# Editing a nanobody against a DUF7768 domain-containing protein

The nanobody covers a helical surface of its target, a DUF7768 domain-containing protein, where aromatic and isoleucine side chains lie among glutamates. All structures and binding outcomes here come from prediction rather than measurement.

Target sequence: MKKVFVCSPYRGNIEKNTKRAVFAARVICNCGYIPVVPHLYFTQFLNDEDQFERIRGIEYGIELMKECDQLWLLGPEISKGMEYELEIAKEIRIPVILYDEELRRLNPKTLVLDERVDDRFLSIIKGLNCE

Starting nanobody: QVQLVETGGGLVQAGGSLRLSCVASGGTSSIRSIGWFRQAPGKERDFVAGIVIRRGDTYYQDSVKGRFTISRDNAKNTVYLQMNSLKPEDTAVYYCKASTKYFSWYQPNGGVWGRGTLVTVSS

Structure prediction before any mutation:
């Protein structure tokens, strides 16, 4: 059964970010896949406000990503924690699906013309194995 | 075959400053992080400060935050630890550790250690 890693922000508007990640996880389940959503799990017992517990959670998430078959990038906002994950995603060549703020799939071939993303997003995703 | 060499240790009076250097050689392109650790006599080796090499993000143990600064010179494959306002409790052998993980200070095993450099802070 395919495992899908969800790369999405947590910090900032935590309530909104959590709801969005939960919704993506339900969509993954409905596709017949296993969602792997580190910040829905590790934040239950690691304090994100403690710098060492936060980076421990990021490292654990990266280890889980290495066991996944696909990565869903919930953009267009990309946090520092997500940048760590995406650097590893580039190295392991995990297939990446891009999503906008409303969880609609973005087309990598026309992304430079897409008003939903900006130059920072385009720069960060450069080198990812986007589908 | 990454090798690490620490330099810059010595004897200093309380309130003084030292700068430690960690020079990396060998297959350094795979290194993602370098951390400084210290071990006082009879104690375990404790984390001091860490840096993510490509990104420059830095992390500090609370007891040294504001007094110590970790930095890098990628052209020289060197990581520095600037230690200011030194206290007798900072006395220890200081080690650098290199890892292929971003946060080497959370790996119980793995990584490459230097041989250490002694820092003695007299009152």
């Amino acid at each position: 059964m395919k495992k899908v890693f969800v790369c999405s922000p947590y910090r900032g508007n935590i309530e909104k970010n959590t709801k969005r990640a939960v919704f993506a996880a339900r969509v993954i389940c409905n596709c017949g896949y296993i969602p792997v959503v580190p910040h829905l799990y590790f934040t239950q017992f690691l304090n994100d406000e403690d710098q060492f517990e936060r980076i421990r959670g990021i490292e654990y998430g990266i280890e889980l990503m290495k066991e996944c078959d696909q990565l869903w990038l919930l953009g267009p906002e990309i946090s520092k924690g997500m940048e760590y994950e995406l650097e590893i995603a580039k190295e392991i060549r995990i297939p990446v699906i891009l999503y906008d703020e409303e969880l609609r799939r973005l087309n990598p071939k026309t992304l430079v013309l897409d008003e939903r993303v900006d130059d920072r997003f385009l720069s960060i995703i450069k080198g990812l194995n986007c589908e | 075959q990454v090798q690490l060499v620490e330099t810059g240790g010595g004897l200093v009076q309380a309130g003084g400053s030292l700068r430690l250097s960690c020079v990396a050689s060998g297959g350094t392109s795979s290194i993602r992080s370098i951390g400084w650790f210290r071990q006082a006599p009879g104690k375990e080796r404790d984390f001091v400060a860490g840096i993510v090499i490509r990104r420059g993000d830095t992390y500090y143990q609370d007891s040294v935050k504001g007094r110590f600064t970790i930095s890098r010179d990628n052209a020289k494959n060197t990581v520095y630890l600037q230690m200011n306002s030194l206290k007798p409790e900072d006395t220890a052998v200081y080690y650098c550790k290199a890892s292929t993980k971003y946060f080497s200070w959370y790996q119980p095993n793995g990584g490459v250690w230097g041989r250490g450099t002694l820092v003695t802070v007299s009152s």

Numbering is sequential along each chain, not by an antibody scheme. Each candidate is compared with its parent, the best design so far.

## R55G and Y59F

Following R55G and Y59F, the complex shows impaired predicted binding. Both edits lie in the binder's CDR2. Glycine gives up Arg55's salt bridges to target Glu83 and Glu87 and its packing against Glu83 and Tyr84. Binder Phe59 touches target Gln51 and Ile55 but lacks the hydroxyl that bonded to Tyr84. Either loss may matter, and a new contact between binder Arg54 and target Glu87 does not compensate.

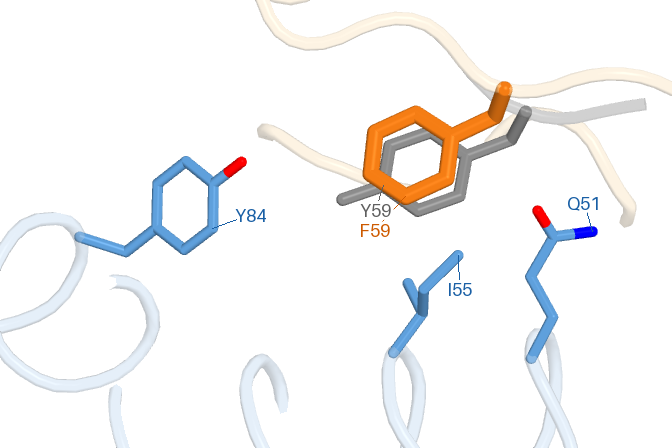
Y59F beside target Gln51, Ile55 and Tyr84, with the old side chain gray, the new one orange and target residues blue. In every panel, a dashed line is a polar contact in that particular model; the text counts only contacts that most of the models share.

## F103W and Y106F

By the model's reckoning, the F103W/Y106F variant is a far weaker binder than the parent. In the parent's CDR3, Phe103 nestles among target Ile55, Ile58, Glu59 and Tyr84, while Tyr106 lies against Phe52 and Ile55 and hydrogen-bonds to the Phe52 backbone. The candidate cannot be placed reliably, perhaps because tryptophan is too bulky for the Phe103 site.

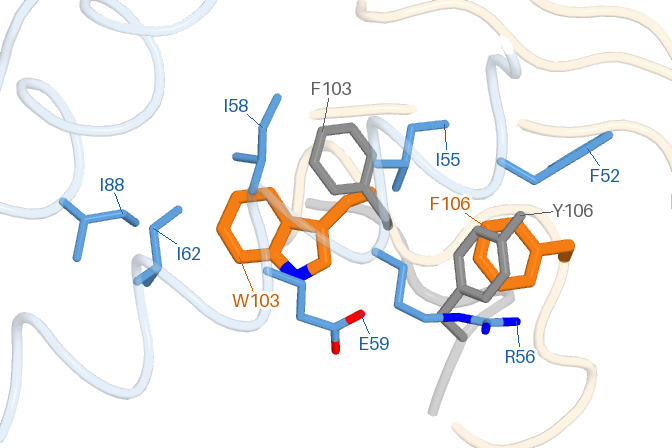
F103W and Y106F near target Phe52, Ile55, Ile58 and Glu59.

## Y59Q and F103L

Y59Q and F103L, when placed in the parent, shift predicted binding sharply for the worse. The edits remove two binder rings that contact target Ile55 and Tyr84, and no dependable binding geometry emerges. Polar glutamine and smaller leucine probably cover this nonpolar patch less well.

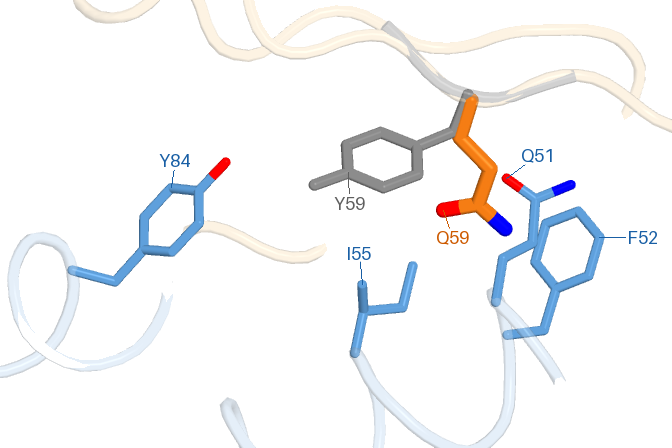
Y59Q, laid onto the parent's pose, near target Gln51, Phe52, Ile55 and Tyr84.

## R55K and Y106F

Following R55K and Y106F, modelled binding is about unchanged, so the parent stays. Binder Lys55 touches target Tyr84 without arginine's salt bridges. Binder Phe106 loses its contacts with target Phe52 and rests against Ile55 and Arg56, while binder Phe103 gains a backbone hydrogen bond with target Glu59. The lost polar contacts appear dispensable or offset.

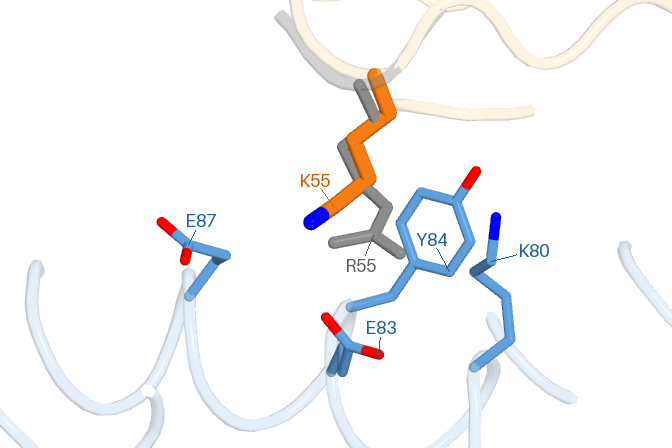
R55K beside target Lys80, Glu83, Tyr84 and Glu87.

## R54Y and Y102R

The model rates the R54Y/Y102R variant a much weaker binder than the parent, with an uncertain placement. Tyrosine cannot replace binder Arg54's salt bridge to target Glu91. In CDR3, Tyr102 lies against target Ile62, Tyr84, Glu87 and Ile88 and hydrogen-bonds to Glu87, a largely nonpolar setting that may suit a charge poorly.

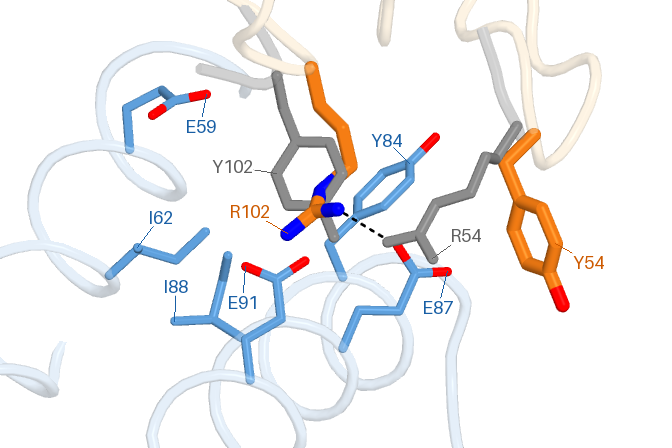
R54Y and Y102R near target Tyr84, Glu87, Ile88 and Glu91.

## D57Y and Y59S

Placing D57Y and Y59S in the parent shifts computed binding very unfavorably and leaves the pose unresolved. The binder's CDR2 residue Asp57 forms a salt bridge with target Lys80 and a hydrogen bond with Tyr84. Tyrosine removes that charge, while serine is probably too short to cover target Ile55 as Tyr59 does.

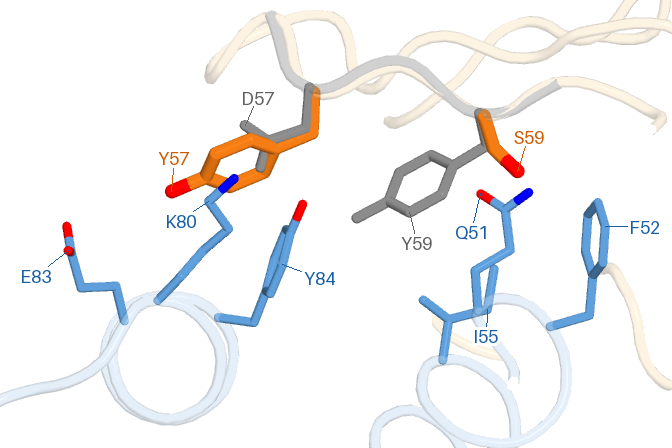
D57Y and Y59S, laid onto the parent's pose, near target Ile55, Lys80 and Tyr84.

## D57R and Y102R

Following D57R and Y102R, predicted binding is severely impaired. No trustworthy pose results, but in the parent's geometry binder Arg57 would face a like charge on target Lys80, and binder Arg102 would replace the ring against target Tyr84 and Ile88. Either could account for the decline.

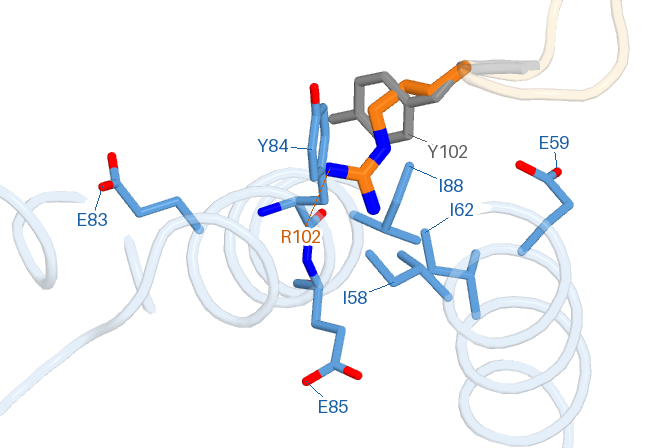
Y102R, laid onto the parent's pose, near target Ile62, Tyr84 and Ile88.

## Y59I and Y106Q

By the model's reckoning, the Y59I/Y106Q variant binds more weakly than the parent. Binder Ile59 makes nonpolar contact with target Gln51, Phe52 and Ile55 but cannot hydrogen-bond to Tyr84. Binder Gln106 leaves target Phe52 and Ile55 and only grazes Arg56, Glu59 and Tyr60, so lost ring packing is a plausible contributor.

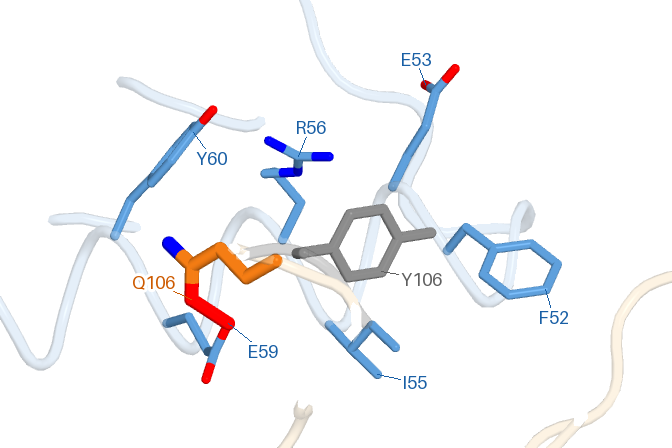
Y106Q near target Phe52, Ile55, Arg56, Glu59 and Tyr60.

## Y102N and Y106H

Y102N and Y106H, introduced into the parent, move predicted binding steeply downward, and the model settles on no clear arrangement. Both CDR3 tyrosines become smaller, more polar residues, which presumably cover less of target Tyr84 and Ile88 at one site and Phe52 and Ile55 at the other.

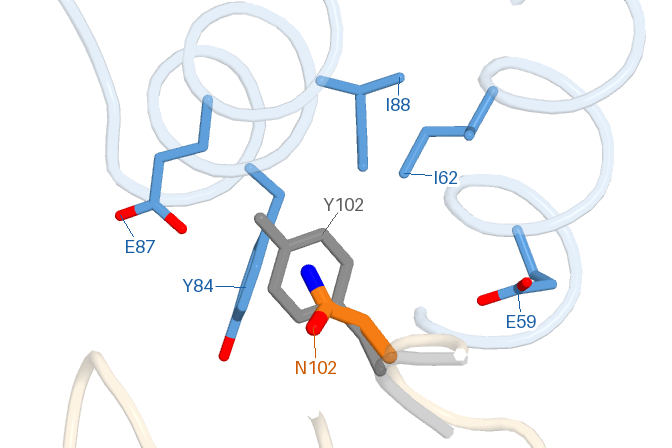
Y102N, laid onto the parent's pose, near target Ile62, Tyr84, Glu87 and Ile88.

## Y59E and Y106T

Following Y59E and Y106T, the complex shows greatly impaired computed binding and an uncertain geometry. Both replaced tyrosines contact target Ile55. Glutamate would bring a charge to that nonpolar side chain, and threonine probably lacks the reach to span it and target Phe52.

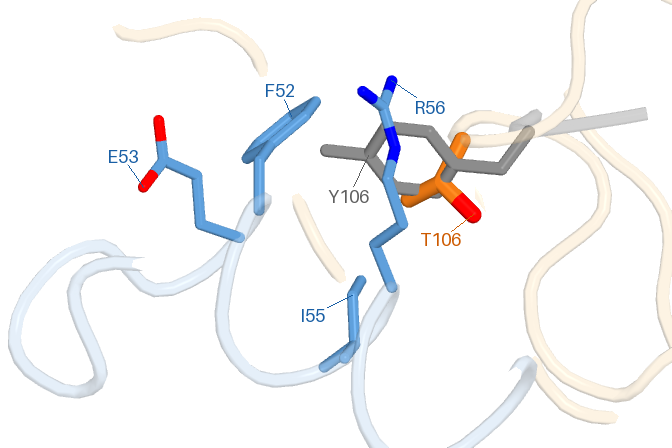
Y106T near target Phe52, Glu53, Ile55 and Arg56.

## R32I and R54Y

The R32I/R54Y variant is predicted to be a far weaker binder than the parent. Binder Arg32 in CDR1 and Arg54 in CDR2 both form salt bridges with target Glu91, which neither replacement can do. The candidate has no reliable placement, suggesting that this acidic edge needs a positive partner.

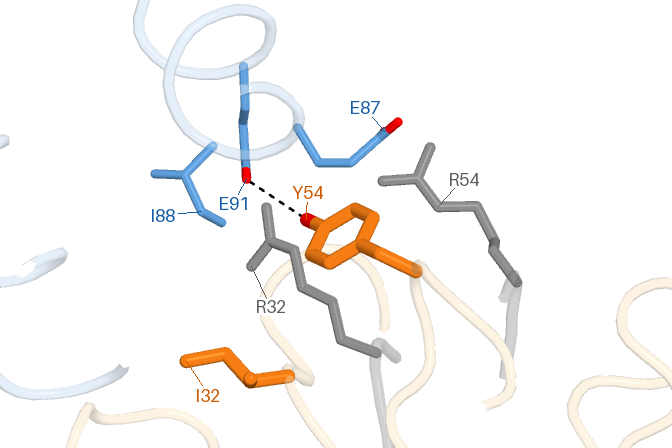
R32I and R54Y near target Glu87, Ile88 and Glu91.

## Y102F and Y106F

Y102F and Y106F, when placed in the parent, leave predicted binding about where it was, and the parent is retained. Both phenylalanines keep the tyrosines' packing partners, losing the hydrogen bonds to target Glu87 and the Phe52 backbone. The rings therefore seem to matter more than the hydroxyls. Because Y106F is tolerated here and alongside R55K, F103W is the likelier cause of the earlier F103W/Y106F decline.

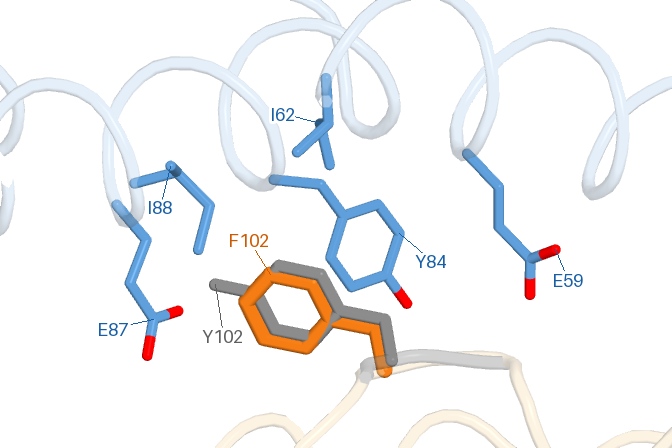
Y102F beside target Ile62, Tyr84, Glu87 and Ile88.

## R54K and R55F

Following R54K and R55F, the complex shows improved predicted binding, and this candidate becomes the parent. Binder Lys54 forms a salt bridge with target Glu87, whereas Arg54 paired with Glu91. Binder Phe55 trades arginine's salt bridges for ring contact across target Glu83, Tyr84 and Glu87. The pair may divide the work well, one supplying charge and the other packing, although neither is tested alone. The gain comes despite binder Tyr102 losing its contact with target Ile62 and its hydrogen bond to Glu87.

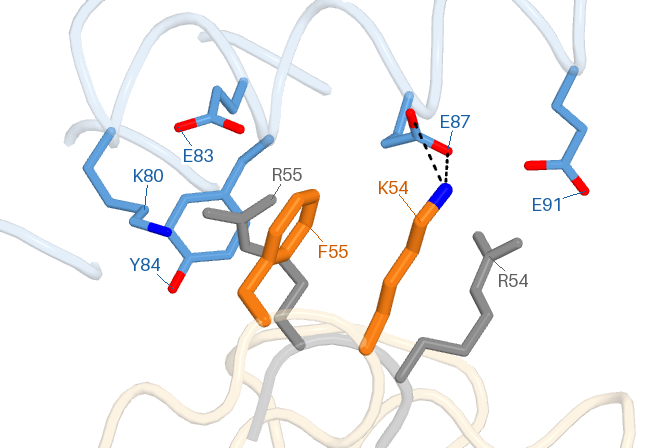
R54K and R55F near target Glu83, Tyr84, Glu87 and Glu91.

## Y102K and Y106W

By the model's reckoning, the Y102K/Y106W variant is a much weaker binder than the new parent, and its position is poorly defined. Lysine replaces the binder ring against target Tyr84, Glu87 and Ile88 with a flexible, charged chain. Tryptophan may fit poorly where binder Tyr106 touches target Phe52 and Ile55 and now hydrogen-bonds to Arg56.

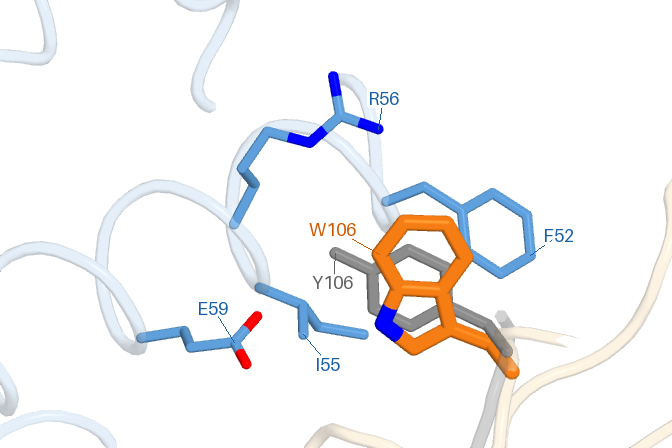
Y106W near target Phe52, Ile55, Arg56 and Glu59.

## R32K and V52T

R32K and V52T, when placed in the parent, shift predicted binding favorably, and both are carried forward. Binder Lys32 keeps the salt bridge to target Glu91 and adds contact with Ile88. In the binder's CDR2, Thr52 is close to valine in shape and still touches target Tyr84, but now also hydrogen-bonds to it. Each edit preserves one interaction and adds another, so either may contribute.

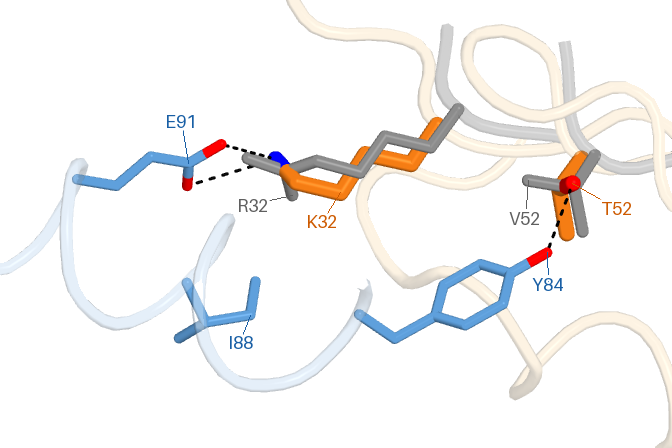
R32K and V52T beside target Tyr84, Ile88 and Glu91.

## W105Y and Y106R

Following W105Y and Y106R, modelled binding is strongly impaired. In CDR3, Tyr105 keeps tryptophan's contact with target Ile55, and also touches Phe52 and hydrogen-bonds to its backbone. Binder Arg106, however, makes no lasting target contact where tyrosine lay against Phe52. The neighboring tyrosine apparently cannot make up for that ring.

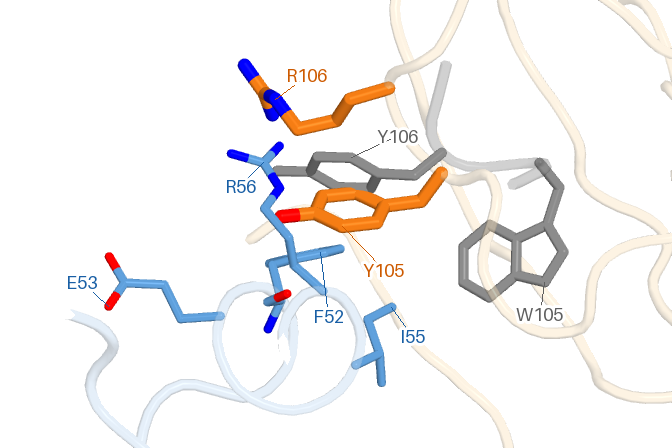
W105Y and Y106R near target Phe52, Glu53, Ile55 and Arg56.

## I34M and W105Y

The model ranks the I34M/W105Y variant as a weaker binder than the parent. Binder Tyr105 only brushes target Ile55, suggesting that the larger tryptophan serves better. Neither isoleucine nor methionine at CDR1 position 34 consistently touches the target, so the contacts cannot explain any effect of I34M.

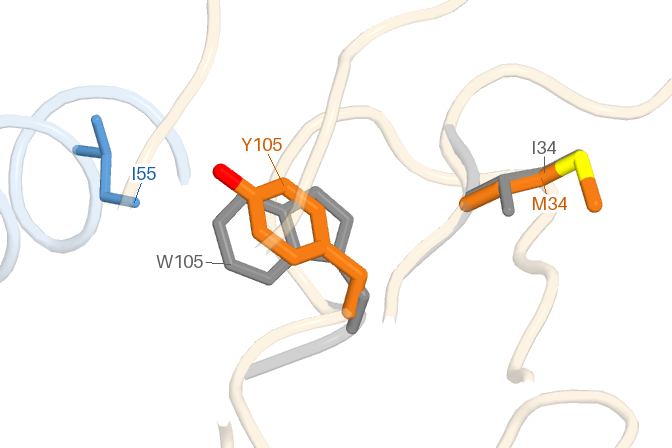
The I34M/W105Y candidate near target Ile55.

## The resulting design and the target's preferences

The best design carries R32K, V52T, R54K and R55F. It is predicted to bind far better than the starting nanobody, with moderate confidence in the modelled interface.

Final nanobody: QVQLVETGGGLVQAGGSLRLSCVASGGTSSIKSIGWFRQAPGKERDFVAGITIKFGDTYYQDSVKGRFTISRDNAKNTVYLQMNSLKPEDTAVYYCKASTKYFSWYQPNGGVWGRGTLVTVSS

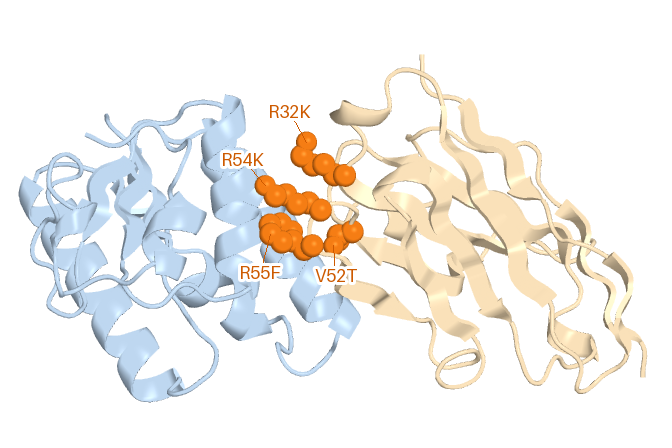
The final complex, with the target pale blue, the binder pale orange and side chains that differ from the start as orange spheres.

The predictions favor aromatic cover over the target's Phe52, Ile55, Ile58, Tyr84 and Ile88. On the binder, this means phenylalanine at 103, tyrosine or phenylalanine at 102 and 106, tryptophan at 105 and tyrosine at 59, with framework Phe47 also resting on target Phe52. Binder Phe55 and Thr52 add ring contact and a hydrogen bond around target Tyr84.

Around this center, the predictions favor complementary charges: binder Lys32 with target Glu91, Lys54 with Glu87, and Asp57 with Lys80. Binder Lys101, never edited, pairs with target Glu63. One possible liability is that binder Lys54 also lies near the like charge of target Lys90.

The predictions disfavor charged or small polar residues at binder positions 59, 102 and 106, tryptophan at 103 or 106, leucine at 103, glycine at 55, and loss of the charges at 32, 54 and 57. Because every candidate pairs two edits, these preferences rest on combinations and remain inferences for any single position.